# Nanobody design against a Listeria DUF3850 domain-containing protein

Target: MSKIRKEVFKLKMLEKIPDSIMVHKLKIESCHFEDILHHRKRIETRYNDRNFQVGDLLQLCEIKNTVFTGREMLVVVDFVTKYYQLEGYVGMNFRIILHDGEEETCWK

Starting nanobody, numbered sequentially along the chain: DVQLVESGGGLVQAGGSLRVSCAASGRTSGIIAMGWFRQAPGKEREFVAAINWRNGGTYYADSVKGRFTISRDSAKNTVYLQMNSLKPEDTAVYYCAALGYVDTGNPGSEILKSYWGQGTQVTVSS

This is the structural model for those sequences.
């Protein structure tokens, strides 16, 4: 299990997250992972095969050349829209909770 | 599907020691962490200590570092909190907590669930 899972324990047990919460595991290409990490990308558009909801967690697992790199990021979905999206797709805004690497001040 | 049972609370004089235990039962295979929170009268529940169930890594609130030690017995699914050099401000109900994943039947999505014990009273007299 990654560093992300241990930090979610602190968040969950401080009651900042509901007692039961959906976590979606998603692959993400390395370039997009970097763009999210550096706050260049704050929206994710996906086919809504998971019924993404506000409040869900996305566990973004970085891949490069079809291989997992071992880096992960945990984000919370704070907005979902079908407006101006292709049929079946949703746009999602999210907020980074945890990522591999240095601990961020946005997370305790 | 996971039940937590605390034991070992009681009354102790300041400067003394006490050990509390929490046994997990039921569907424990998804547990990724266990730990302790406490709540004193009129205060919000606060984090005390936690242990990562896979690698044994430990975490402590600043107020208890150096005095409290969390440990585990993986074979018994049990976590322990050894409390030394107790102070009156450590008086609280101590709650065992666990965090685990529950499969949804959908391979890309899991439910992250928290579990709480009923609590055990620790009272430190001056």
């Amino acid at each position: 299990m990654s560093k992300i899972r241990k930090e979610v324990f602190k968040l969950k047990m401080l009651e900042k997250i509901p007692d039961s919460i959906m976590v979606h595991k998603l692959k993400i290409e390395s370039c997009h992972f970097e763009d999210i990490l550096h706050h260049r990308k704050r929206i994710e558009t996906r086919y809504n095969d998971r019924n993404f909801q506000v409040g869900d967690l996305l566990q973004l697992c970085e891949i490069k050349n079809t291989v997992f790199t071992g880096r992960e990021m945990l984000v919370v979905v704070d907005f979902v829209t079908k407006y101006y999206q292709l049929e079946g797709y949703v746009g999602m805004n999210f907020r980074i909770i945890l990522h591999d690497g240095e601990e961020e001040t946005c997370w305790k | 599907d996971v039940q937590l049972v605390e034991s070992g609370g009681g009354l102790v004089q300041a400067g003394g020691s006490l050990r509390v235990s929490c046994a997990a039962s039921g569907r424990t295979s998804g547990i990724i962490a266990m730990g302790w929170f406490r709540q004193a009268p009129g205060k919000e529940r606060e984090f005390v200590a936690a242990i990562n169930w896979r690698n044994g890594g430990t975490y402590y609130a600043d107020s208890v570092k150096g005095r409290f030690t969390i440990s585990r017995d993986s074979a018994k699914n049990t976590v322990y909190l050894q409390m030394n050099s107790l102070k009156p401000e450590d008086t609280a109900v101590y709650y065992c907590a666990a965090l685990g994943y529950v499969d949804t039947g959908n391979p890309g999505s899991e439910i992250l669930k928290s579990y709480w014990g009923q609590g055990t009273q620790v009272t430190v007299s001056s």

All structures and binding effects here are computed estimates and await experimental confirmation.

## Trial 1

The starting nanobody, the first template, takes L112Y and K113E in CDR3. L112 rests against target V8 and I21 and pairs backbones with I21, while K113 only grazes target K12 and D19.

With these swaps, the binder is predicted to bind far more loosely, and the template stays. No reliable pose emerges. Tyrosine may crowd the leucine site, or glutamate may repel target D19.

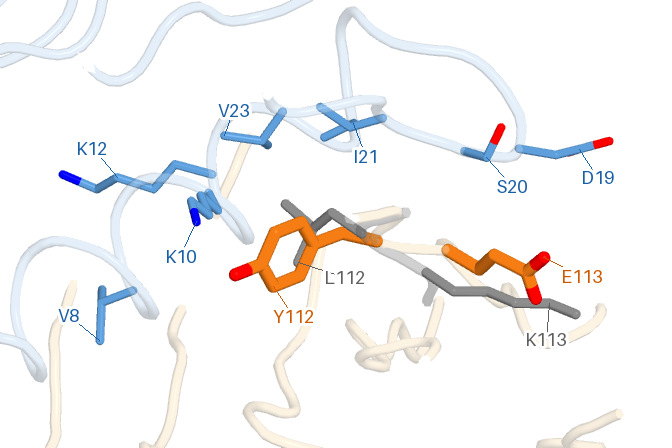
L112Y and K113E near target V8, K12, D19 and I21, with old side chains gray, new ones orange and target residues blue. Only one of the repeated predictions is pictured each time, with dashes for its possible hydrogen bonds; some don't hold up in repeat predictions, and the text doesn't count them.

## Trial 2

The swaps are R54N in CDR2 and S114E in CDR3. R54 touches target M1. S114 contacts target K12 and hydrogen-bonds to D19, including backbone to backbone.

Computed binding is much weaker than the template's, so both are dropped. The complex cannot be placed with confidence. An acid beside target D19 is a plausible cause, though R54N may contribute.

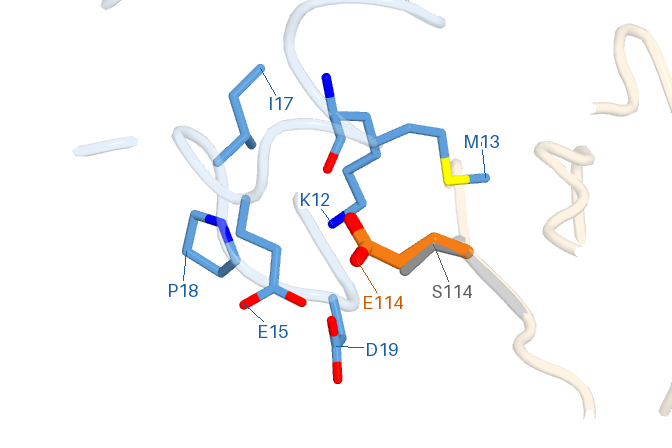
S114E, laid onto the earlier pose, near target K12, E15 and D19.

## Trial 3

S114R alone replaces the same serine beside target K12 and D19.

The model suggests that this greatly enhances recognition, and the variant becomes the template. R114 keeps the backbone pairing with target D19, adds a salt bridge to it, and hydrogen-bonds to the backbone of L14, E15 and I17. Its long, positive side chain probably satisfies both the acid and the carbonyls at this helix end. The pose shifts, and binder R45 loses its salt bridge to target E15.

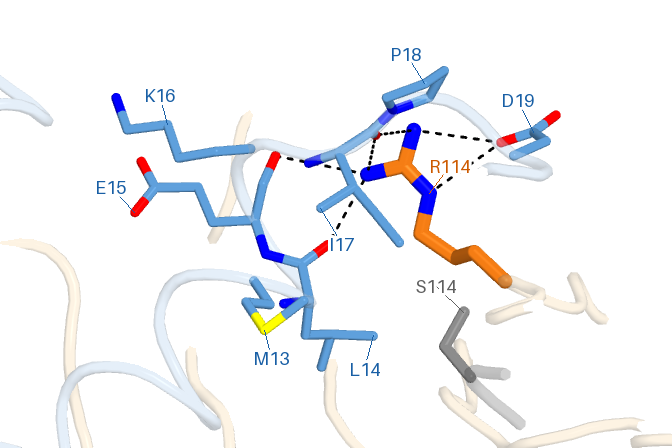
S114R among target L14, E15, I17 and D19.

## Trial 4

R114Y replaces the arginine linking target D19 with the backbone of L14, E15 and I17.

The variant is likely to bind far less avidly, and R114 stays. No dependable pose is found. Tyrosine is large but lacks the charge and multiple hydrogen-bond donors, so bulk alone seems insufficient.

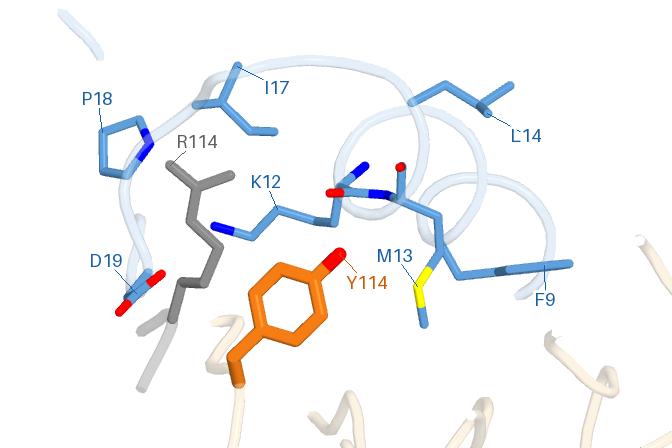
R114Y near target L14, I17 and D19.

## Trial 5

A33Q in CDR1 joins G108N in CDR3. A33 just brushes target L11, and the G108 backbone hydrogen-bonds to target K25 and R50.

The prediction is that binding is roughly unchanged, so the template stands. Q33 contacts target L14 and bonds to its backbone, while N108 repeats glycine's bonds. Binder N55 loses a hydrogen bond to target E7, which may offset the gain.

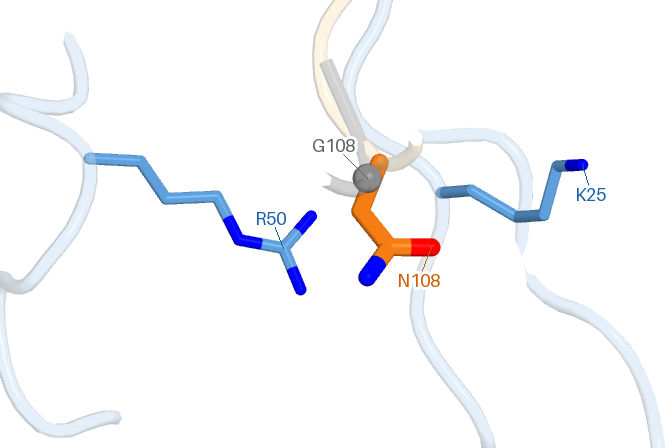
G108N beside target K25 and R50.

## Trial 6

T104F changes a CDR3 threonine that lies against target M22.

With phenylalanine there, modelled binding is far looser, and T104 is kept. The variant has no trustworthy pose. Although aromatic rings often suit methionine, this one may be too large for the space.

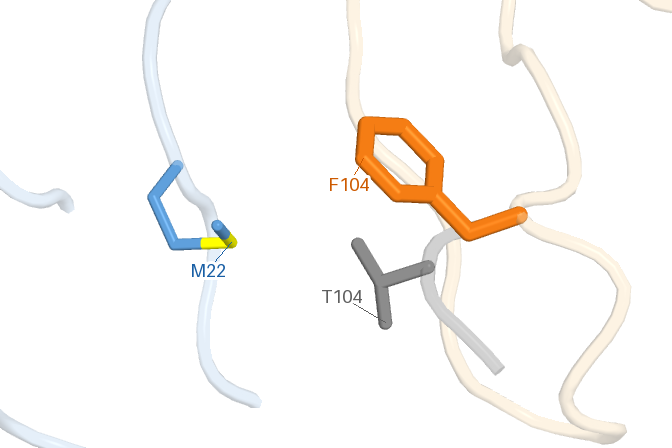
T104F, laid onto the earlier pose, beside target M22.

## Trial 7

A33Q returns, now with E110Y in CDR3. A33 skims target L11, and E110 pairs backbones with target V23.

Computed binding is stronger than the template's, and both swaps carry forward. Q33 again engages target L14. Y110 keeps the backbone pairing, lies against target V23 and K25, and hydrogen-bonds to Q59. Its ring suits valine and the lysine's hydrocarbon stem, while its hydroxyl offers a polar tip. Trial 5 hints that tyrosine matters here, but neither swap is tested alone.

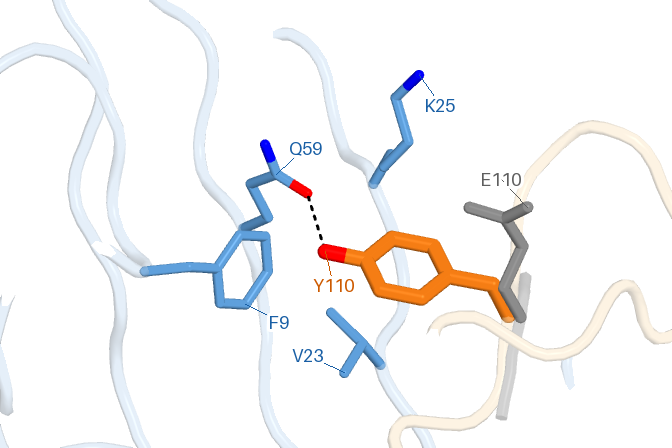
E110Y with target V23, K25 and Q59.

## Trial 8

Q33M replaces the glutamine that touches target L14 and bonds to its backbone.

The model suggests that this hinders recognition, so Q33 remains. M33 touches target K10, L11 and L14, but the hydrogen bond is gone, as is binder A50's contact with target L14. The amide apparently offers more than extra nonpolar contact does.

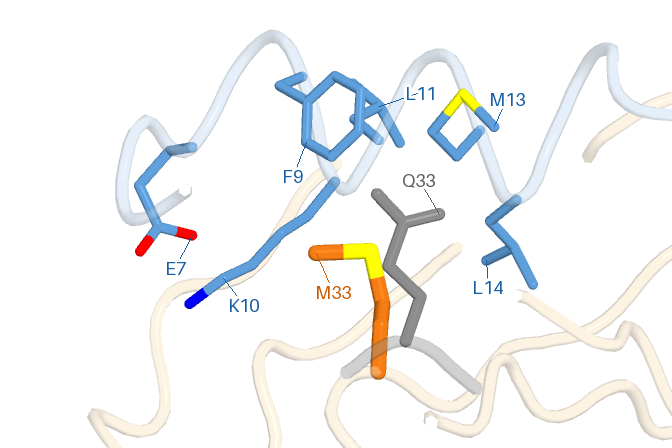
Q33M among target K10, L11 and L14.

## Trial 9

CDR3 takes A98P, T104Q and Y110W. A98 grazes target L14, T104 touches target M22, and Y110 engages target V23, K25 and Q59.

The variant is expected to bind far less avidly and is set aside. Its pose is uncertain. Proline could distort the loop base, glutamine could crowd position 104, and tryptophan lacks tyrosine's hydroxyl, but these effects cannot be separated.

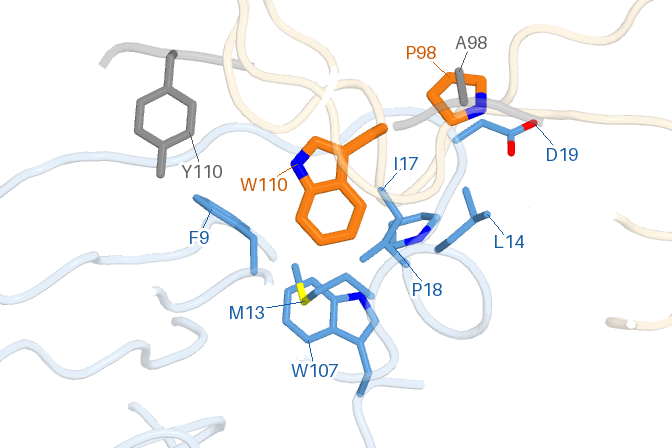
Y110W and A98P, laid onto the earlier pose, with target F9, M13, L14 and I17.

## Trial 10

G108A is combined with L112M. G108 bonds through its backbone to target K25 and R50, while L112 pairs backbones with target I21 and touches V23.

The prediction is weaker binding, and the template holds. The backbone bonds survive, A108 touches target R50, and M112 meets target F9 and I21. However, the pose shifts and binder Q33 loses target L14, which may outweigh the new contacts.

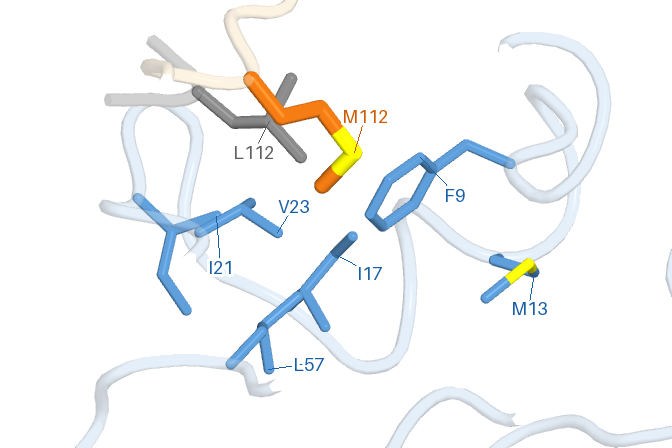
L112M near target F9, I21 and V23.

## Trial 11

The swaps are G30S in CDR1, G57S in CDR2 and G108N. G30 and G57 have no lasting target contact, and G108 bonds to target K25 and R50.

With these swaps, the binder is predicted to bind more tightly and becomes the template. The serines make no consistent contact, and N108 keeps glycine's bonds. Binder Y59 gains a hydrogen bond to the backbone of target E15. Replacing glycines may steady the loops, but the contacts do little to explain the gain.

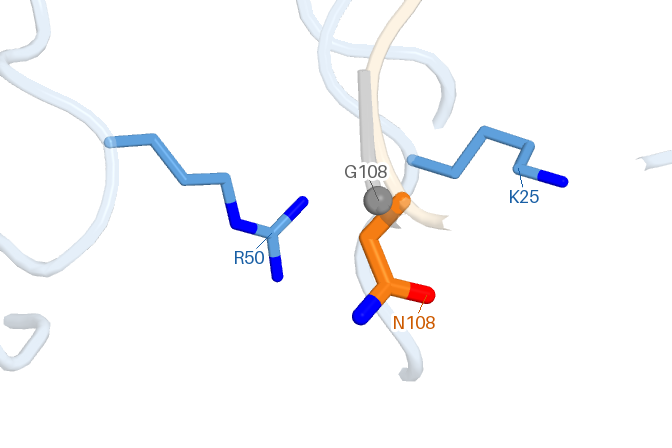
G108N next to target K25 and R50.

## Trial 12

Q33I, N52L in CDR2 and N108S come together. Q33 now bonds to the backbone of target L11 and L14, N52 to that of F9, and N108 to target K25 and R50.

Computed binding is weaker, so none is kept. In a shifted pose, I33 has no stable contact and L52 only touches target E7. S108 retains the backbone bonds and leans on target R50. Losing two amides that bond to the target's backbone is a likely cost.

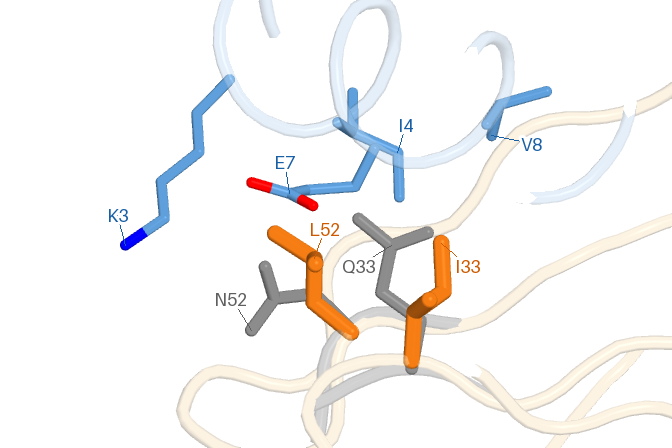
Q33I and N52L, with the old binder laid onto the new pose, near target I4, E7 and V8.

## Trial 13

S109I changes a CDR3 serine that touches and hydrogen-bonds to target H24.

The model suggests that recognition is about the same, and S109 stays. I109 contacts target M22 and R50 instead, while binder T104 loses target M22. Nonpolar contact seems to make up for the missing hydrogen bond.

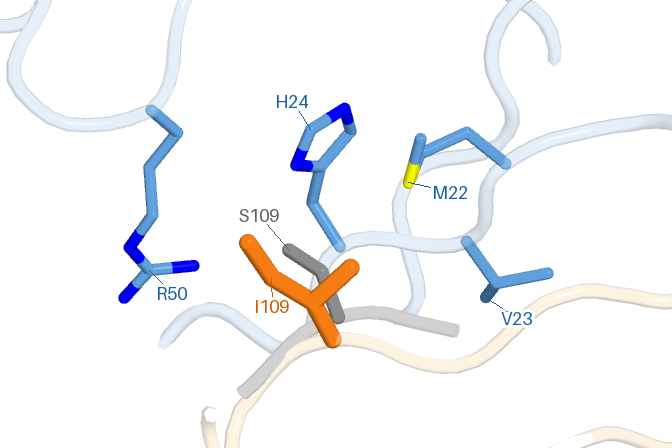
S109I among target M22, H24 and R50.

## Trial 14

R114T shortens the side chain that bridges to target D19 and bonds to the backbone of L14, E15 and I17.

The variant is likely to bind much less avidly, so R114 is retained. T114 keeps only packing and backbone pairing with target D19, and binder N52 and Y59 each lose a hydrogen bond. Uncharged threonine is probably too short to reach the helix end.

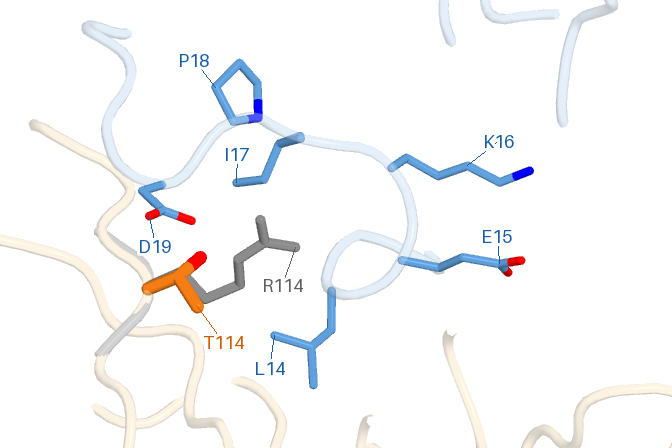
R114T near target L14, E15, I17 and D19.

## Trial 15

L99F in CDR3 accompanies R114V. L99 sits against target M13 and I17, and R114 engages target L14, E15, I17 and D19.

The prediction is much weaker binding, and the template is unchanged. F99 meets target L11 and L14, V114 holds only target D19, and the shifted pose separates binder Q33 from target L14. Given trial 14, losing arginine could be enough, leaving phenylalanine's effect unknown.

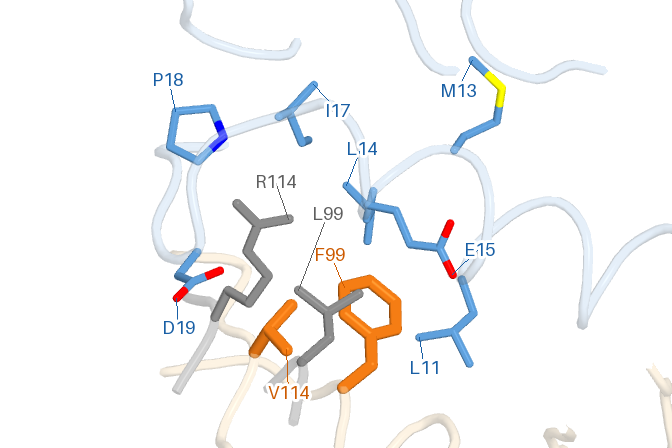
R114V and L99F with target L11, M13, L14, I17 and D19.

## Trial 16

Q33I is paired with Y110R. Q33 bonds to the backbone of target L11 and L14, while Y110 touches target I4, V23 and K25 and bonds to Q59.

With these swaps, modelled binding is far looser, and both are discarded. The pose shifts, and I33 merely touches target L14. R110 keeps its backbone pairing with target V23 but loses Q59 and puts positive charge near K25. Repulsion and lost hydrogen bonds may both contribute.

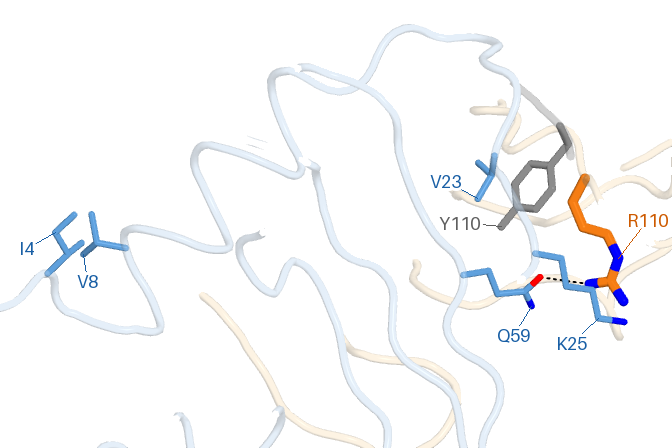
Y110R near target I4, V23, K25 and Q59.

## What the predictions favor

The best design comes from trial 11 and carries G30S, A33Q, G57S, G108N, E110Y and S114R. It has a confidently modelled interface and is predicted to bind far better than the starting nanobody.

Final sequence: DVQLVESGGGLVQAGGSLRVSCAASGRTSSIIQMGWFRQAPGKEREFVAAINWRNGSTYYADSVKGRFTISRDSAKNTVYLQMNSLKPEDTAVYYCAALGYVDTGNPNSYILKRYWGQGTQVTVSS

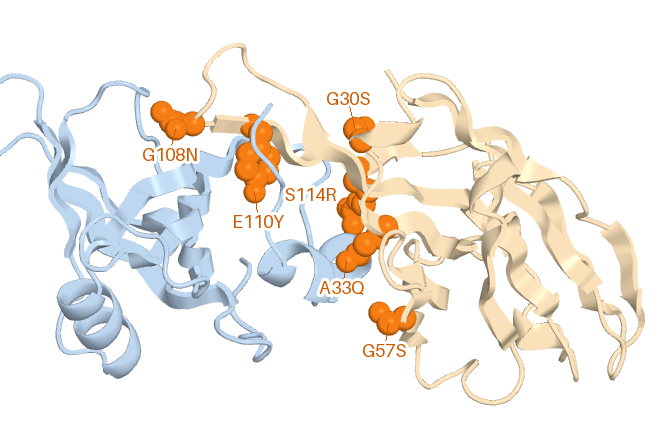
The final complex, with the target pale blue, the binder pale orange and side chains that differ from the start as orange spheres.

The predictions most clearly favor arginine at binder position 114, where it reaches target D19 and the backbone of L14, E15 and I17. Serine, threonine and tyrosine fare much worse, as do combinations containing glutamate or valine there.

Binder CDR3 also runs along a target strand, with positions 108, 110 and 112 pairing backbones with target K25, V23 and I21. The favored design has tyrosine at 110, covering target V23 and K25 while reaching Q59, and leucine at 112. Position 109 accepts serine or isoleucine. At binder position 33, glutamine is preferred to methionine, probably because it bonds to the target's backbone. Binder N52 and Y59 make similar bonds, while F37, A50, A97 and L99 provide nonpolar contact with target M13 and L14.

The predictions argue against phenylalanine at binder position 104. Less certainly, since these changes came in combination, they also discourage replacing binder L112 or N52, placing an acid near target D19, or bringing positive charge close to target K25.